# Mutations in a minibinder against a Streptomyces DUF4232 protein

The target is a DUF4232 domain-containing protein from Streptomyces.

Target sequence: MKFTATLAEATTGSYLLKITNKGSKACRALGHPVVTFGELDGQATERGAAPGIEDALRLAPGESAYAGLMGGGNDGTGRTVDSIAMTMNTESDLAQTPLKAPTPGLYVASDRNSVTAWVGTAEDALSL

Starting minibinder: NRLSYRQRRRYTRILIRAFRILRRLRGSGKLQRARRKLKRRLAKRGIASEKAFDNLFDVLLSN

The predicted pose of the binder on its target:
């Protein structure tokens, strides 16, 4: 299974993740992106605080799925990171190379960061 | 830092609306004029920098 992924900042602290199936077979994008913020392990997100609702999109070759990533507000309780690493939950058990992307000044605080489930449009990903 | 969590979500919704307008204009002669107009307006309002707008346009509309 092969995917490409891109990250684009929408507004300050709000990011769009886009994945595209580059393989020759359809596959499913499961749950939420699995995101690591810089060197911070175990940093909670709203996804981590609530059970994910997995809504498996089927991606034919060339099709894309989207997710939104929100940074926290700077309330003095967190820290900034300048990168993320992202992997996908998929039907495959093969190892993935994480997508690494720069996120200059992304603020990470306990329950203030969130990630959406994979959705079929960028508009939906950024609305949640 | 200057934007609150709620303001970032609000600004993102405005940005999405702008891109929905542009998507409806794809294939028309009006797309590039509307692109430039919305980009300038949103940057003046501090909603998205021109660079961020262009990057997002490439992700959303160049395919």
């Amino acid at each position: 299974m092969k995917f490409t992924a891109t990250l684009a900042e929408a507004t300050t602290g709000s990011y769009l993740l886009k994945i595209t199936n580059k393989g020759s077979k359809a596959c499913r994008a499961l749950g939420h992106p699995v995101v690591t913020f810089g060197e911070l392990d175990g940093q909670a997100t709203e996804r981590g605080a609530a059970p994910g609702i997995e809504d498996a999109l089927r991606l034919a070759p060339g099709e894309s799925a989207y997710a939104g990533l929100m940074g926290g507000g700077n309330d003095g309780t967190g820290r900034t990171v300048d990168s993320i690493a992202m992997t996908m939950n998929t039907e495959s058990d093969l190892a993935q190379t994480p997508l690494k992307a720069p996120t200059p000044g992304l603020y990470v605080a306990s329950d203030r960061n969130s990630v959406t489930a994979w959705v079929g449009t960028a508009e939906d990903a950024l609305s949640l | 830092n200057r934007l609150s969590y709620r303001q970032r979500r609000r600004y993102t919704r405005i940005l999405i609306r702008a891109f929905r307008i542009l998507r409806r204009l794809r294939g028309s002669g009006k797309l590039q004029r509307a692109r430039r107009k919305l980009k300038r307006r949103l940057a003046k309002r501090g909603i998205a920098s021109e660079k961020a707008f262009d990057n997002l346009f490439d992700v959303l509309l160049s395919n």

All structures and effects on binding here are a model's predictions, presumably reasonable guesses but not measurements.

Trial 1. Predicted affinity following Arg8Ser, in the binder's first helix, turns out essentially unchanged. Neither this variant nor the starting design docks convincingly, so there are no contacts to compare. The starting design remains the template, the best design so far and the one to be mutated next.

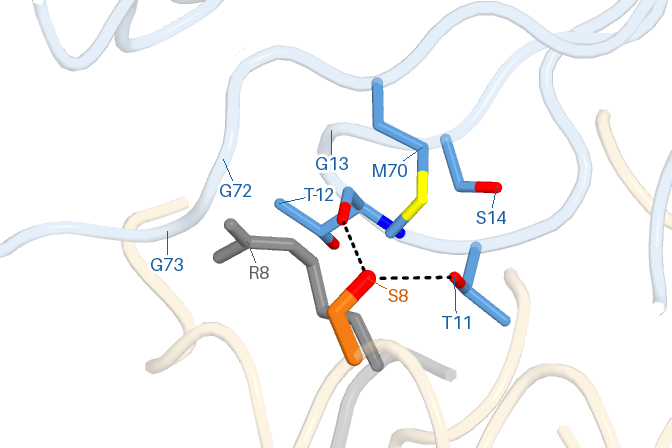
Arg8Ser, with the old side chain in gray, the new one in orange and target residues, including Thr11, Gly13 and Met70, in blue. Here and below, any dashes link polar atoms that lie close in one sampled model; the text goes by what most predictions agree on, which may be fewer bonds.

Trial 2. For the Arg8His variant, the modelled strength of binding stays about where it was. An imidazole at this position does no more than serine to settle the binder on the target, and the template stands.

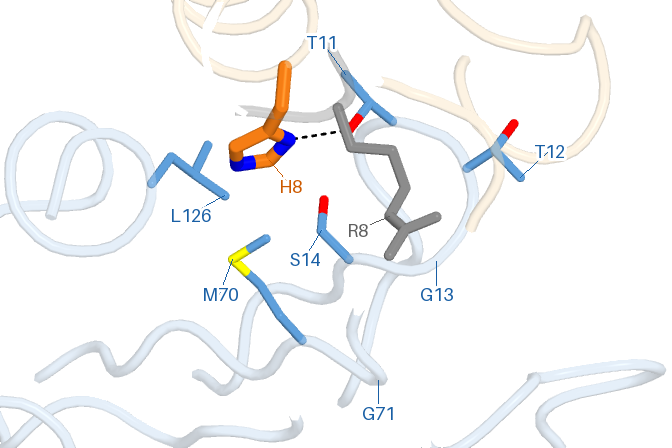
Arg8His, shown with target Thr11, Gly13, Met70 and Gly71.

Trial 3. Ile16Ala, further along helix 1, moves predicted binding upward. The binder now takes up a well-defined position, with Ala16 against target Glu123, Leu126 and Ser127. I infer that the two helices meet closely here, leaving room for a methyl group but little for a branched side chain. This variant becomes the template.

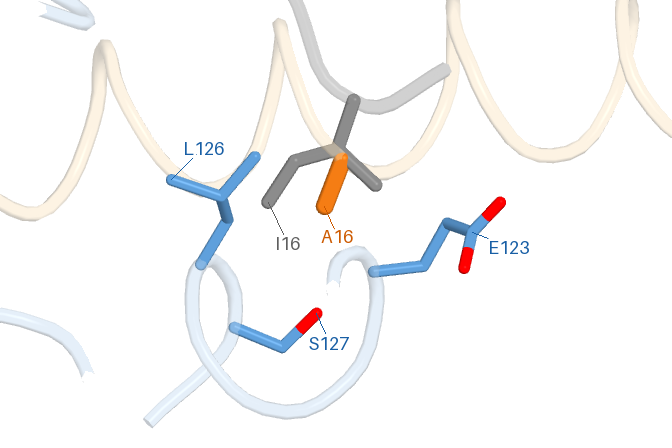
Ile16Ala, shown with target Glu123, Leu126 and Ser127.

Trial 4. Thr12Gln, in helix 1, is a predicted regression from the template. The binder's threonine rests on target Leu126 and hydrogen-bonds to its backbone, whereas with glutamine the docking becomes uncertain. The longer side chain probably cannot make such short-range contacts, so threonine stays.

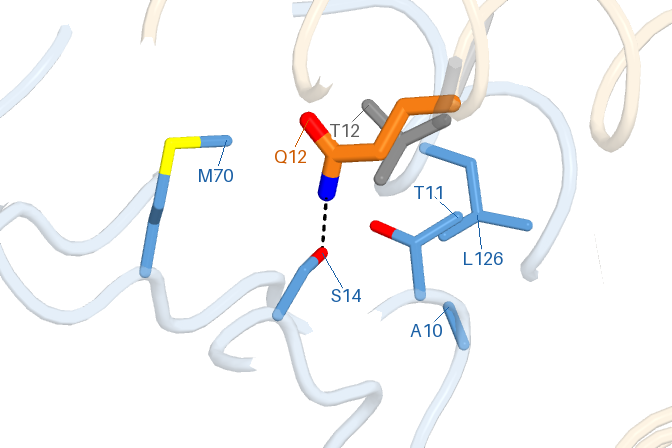
Thr12Gln, shown with target Ser14, Met70 and Leu126.

Trial 5. Computed affinity following Leu56Tyr, in helix 3, turns out far lower. Leucine lies against Ala10 and Leu16 on the target's strands, and with tyrosine the binder can no longer be placed reliably. This small hydrophobic patch seems ill suited to a large ring with a polar tip. Leucine is kept.

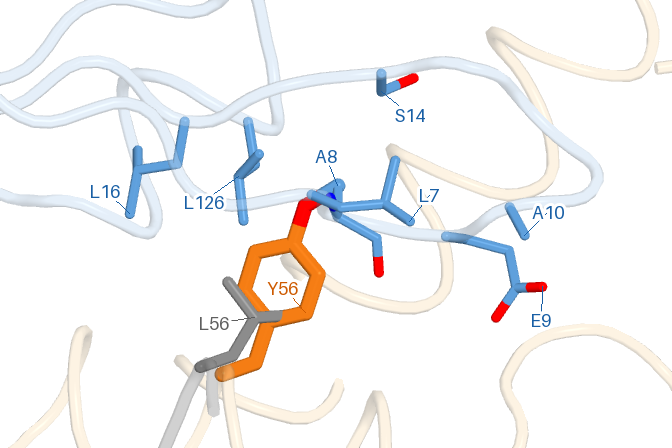
Leu56Tyr, shown with target Glu9, Ala10 and Leu16.

Trial 6. For the Ala16Gly variant, the expected strength of binding persists. Glycine only grazes the three target residues that alanine covers, and binder Arg20 loses its hydrogen bond to target Ser127. Binder Thr12 also switches its hydrogen bond from the target's Leu126 backbone to Ser14. Smallness appears to matter more than the methyl group itself, but with no gain the template keeps alanine.

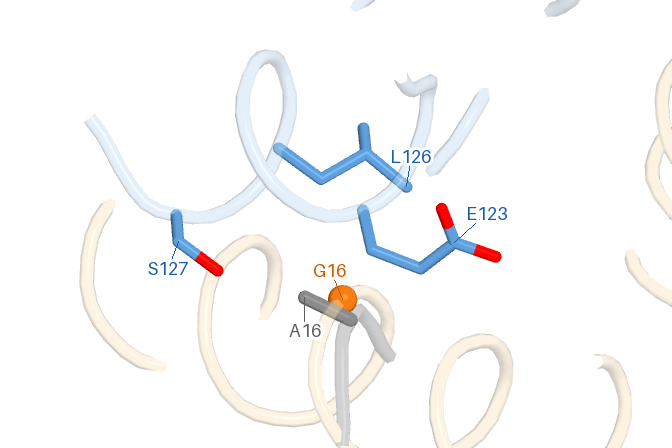
Ala16Gly, shown with target Glu123, Leu126 and Ser127.

Trial 7. Tyr5Phe, near the start of helix 1, moves predicted binding neither up nor down. The ring still leans on target Met70, while removing the hydroxyl costs a hydrogen bond to target Ser114. That bond apparently contributes little. The template retains tyrosine.

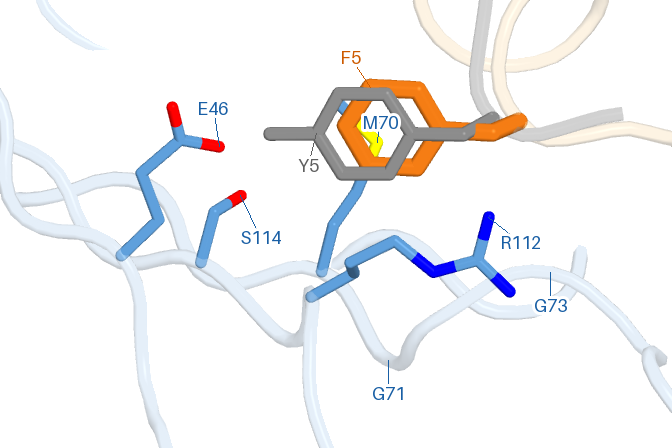
Tyr5Phe, shown with target Met70, Arg112 and Ser114.

Trial 8. Ser4His, in the loop before helix 1, makes no real predicted change from the template. Serine has no consistent partner on the target, and histidine merely brushes target Gly73. The position looks peripheral, and the mutation is not carried forward.

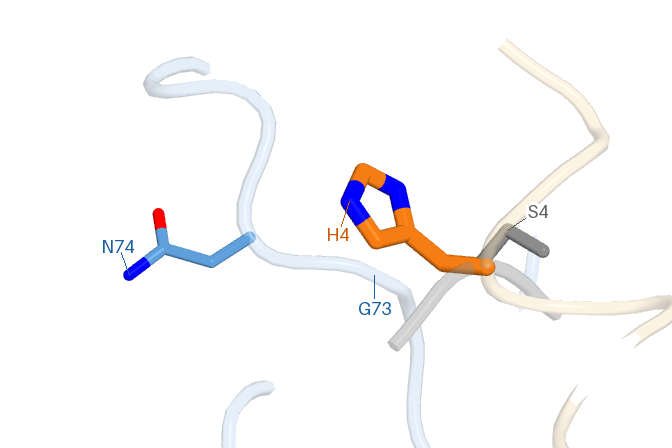
Ser4His, shown with target Gly73 and Asn74.

Trial 9. Modelled affinity following Leu60Ile, in helix 3, turns out far higher. Both isomers sit against target Leu16 and Ala122, so the contacts alone do not explain the gain. Branching closer to the backbone may fit the hydrophobic surface between the target's strand and helix more snugly. Ile60 joins Ala16 in the template.

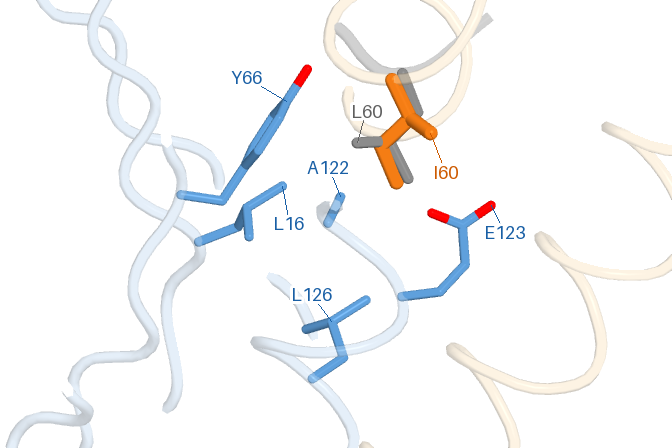
Leu60Ile, shown with target Leu16, Tyr66 and Ala122.

Trial 10. For the Phe19Ser variant, in helix 1, the computed strength of binding holds steady. Phenylalanine lies against target Glu123, and serine keeps that contact while adding a hydrogen bond to it. Elsewhere, binder Leu3 and Val59 gain contacts with target Thr12 and Thr6, respectively, while binder Arg8 lets go of target Thr11 and Gly13. Such gains and losses may cancel, and the template is unchanged.

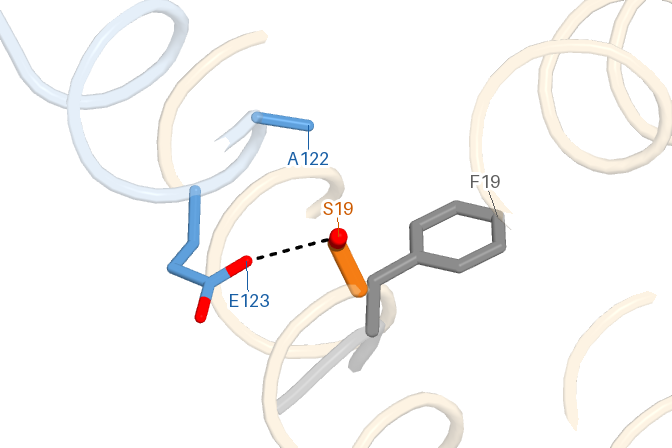
Phe19Ser, shown with target Ala122 and Glu123.

Trial 11. Phe19Leu sends predicted binding downward. Leucine only skims target Glu123 and Leu126, although binder Arg23 now reaches that glutamate. Lost bulk is an unlikely cause, since serine is tolerated. More plausibly, leucine offers Glu123 neither the ring's contact nor the hydroxyl's hydrogen bond. Phenylalanine stays.

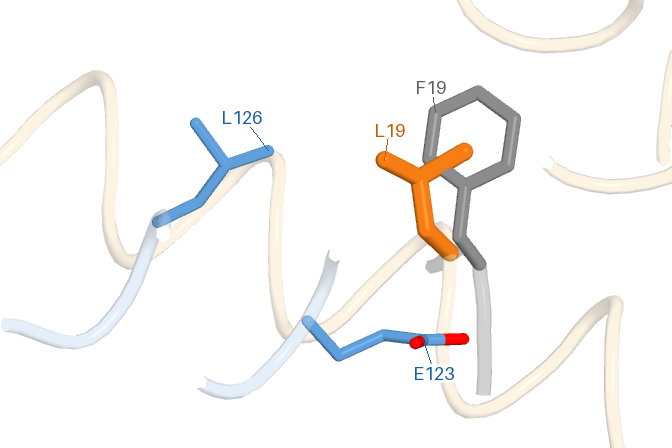
Phe19Leu, shown with target Glu123 and Leu126.

Trial 12. Phe19Tyr is predicted to be level with the template. Tyrosine meets target Glu123 as phenylalanine does, which fits the idea that this contact is what the position needs. New contacts from binder Tyr5 to target Arg112 and binder Arg23 to target Glu123 bring no clear benefit, and the mutation is set aside.

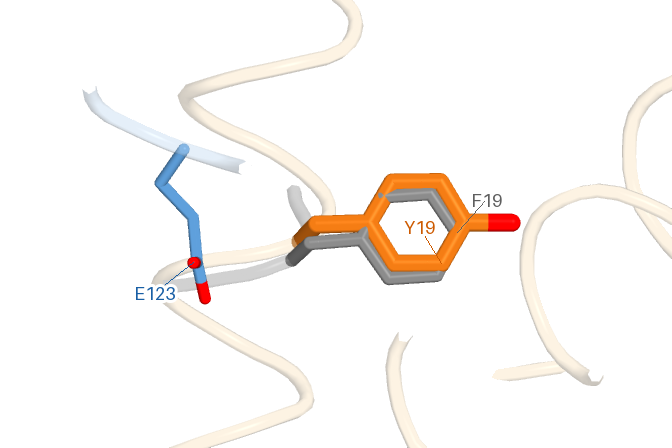
Phe19Tyr, shown with target Glu123.

Trial 13. Predicted affinity following Arg8Gln turns out far higher. In the template, arginine lies across target Thr11 and Met70 and hydrogen-bonds to the backbone of Gly13, Gly71 and Gly72. Glutamine instead bonds to the backbone of target Thr12, Gly72 and Gly73, nestling against Gly13 and Gly72. Its amide can both donate and accept hydrogen bonds, which probably suits these glycine-rich loops. Binder Leu3 also settles onto target Thr11 and Thr12 and forms a backbone-to-backbone hydrogen bond with target Asn74. These changes apparently outweigh the loss of binder Tyr5's contact with target Met70 and binder Thr12's bond to target Leu126. Gln8 enters the template.

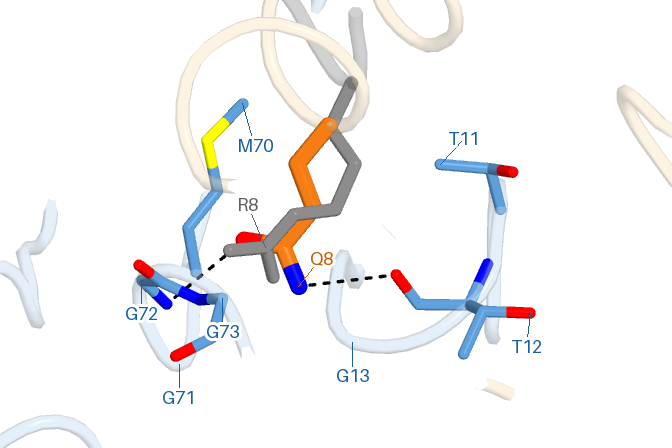
Arg8Gln, shown with target Thr12, Gly13, Met70, Gly72 and Gly73.

Trial 14. For the Ala16Ile variant, which restores the starting residue, the modelled strength of binding shrinks sharply. Isoleucine touches the same target residues, Glu123, Leu126 and Ser127, but contacts shift elsewhere. Binder Leu3 leaves target Thr11, binder Thr12 leaves target Met70, and binder Gln8 trades its packing against target Gly72 for Met70. The extra bulk likely nudges helix 1 out of position, in keeping with trial 3. Alanine is retained.

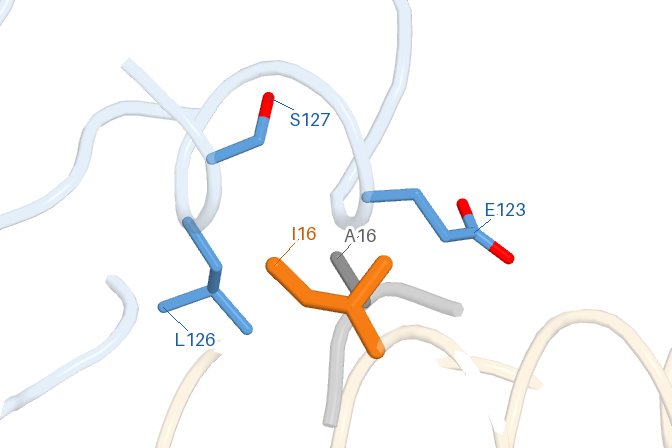
Ala16Ile, shown with target Glu123, Leu126 and Ser127.

Trial 15. Tyr5Leu shifts computed binding in no clear direction. In the present template tyrosine rests against target Gly72 and Arg112, and leucine reaches both. An aromatic ring therefore seems optional here, though the template keeps it.

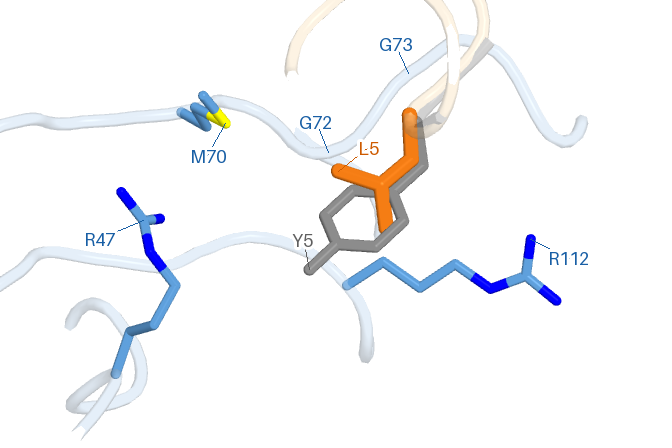
Tyr5Leu, shown with target Met70, Gly72 and Arg112.

Trial 16. Arg13Ser, in helix 1, brings no appreciable predicted change from the template. Arginine touches target Ser127 and hydrogen-bonds to its backbone, while serine hardly reaches Leu126 or Ser127. Binder Leu3 and Gln8 lose their bonds to target Asn74 and Gly73, and binder Thr12 returns its hydrogen bond from target Ser14 to the Leu126 backbone. The contacts do not make clear why these losses cost so little. The template stays as it is.

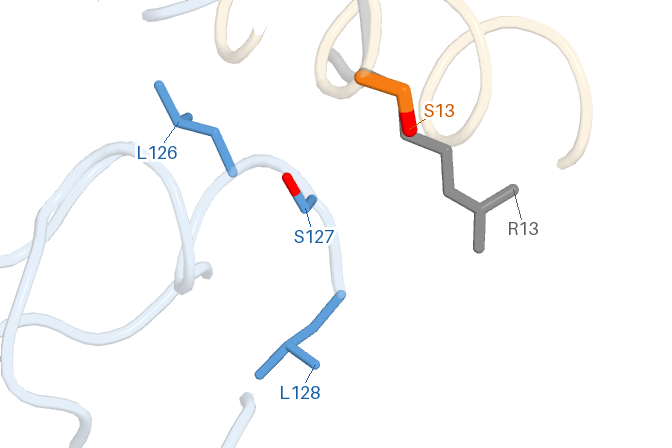
Arg13Ser, shown with target Leu126, Ser127 and Leu128.

The best design is that of trial 13, carrying Arg8Gln + Ile16Ala + Leu60Ile. It is predicted to bind far better than the starting design, with a confidently modelled interface.

Final sequence: NRLSYRQQRRYTRILARAFRILRRLRGSGKLQRARRKLKRRLAKRGIASEKAFDNLFDVILSN

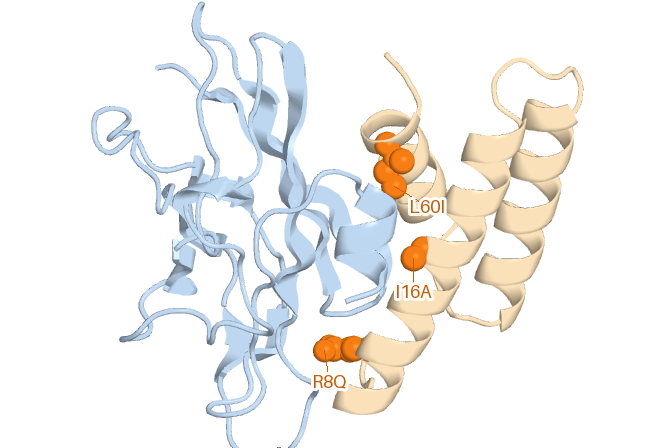
The final complex, with the target in pale blue, the binder in pale orange and the side chains from Arg8Gln + Ile16Ala + Leu60Ile as orange spheres.

The predictions favor a binder whose first helix runs from the target's glycine-rich loops to its helix around Glu123, while the third helix covers the neighboring strands. On helix 1, they favor glutamine at position 8 to engage the loop backbone; serine and histidine were tried only in a poorly docked background, so their value there remains open. Position 12 does better with threonine than with the longer glutamine, and position 16 needs to be small, either alanine or glycine. Position 19 accepts phenylalanine, tyrosine or serine, all of which stay in contact with target Glu123. Binder Arg20 and Arg23 form modelled salt bridges with target Asp124 and Glu123, respectively, though neither was mutated.

On helix 3, the predictions favor aliphatic side chains over the patch formed by target Ala10, Leu16 and Ala122, with leucine at binder position 56 and isoleucine at 60. Binder positions 4, 5 and 13 tolerate the substitutions tried. The choices to avoid are above all isoleucine at 16 and tyrosine at 56, followed by glutamine at 12 and leucine at 19, while keeping arginine at 8 or leucine at 60 forgoes a large predicted gain.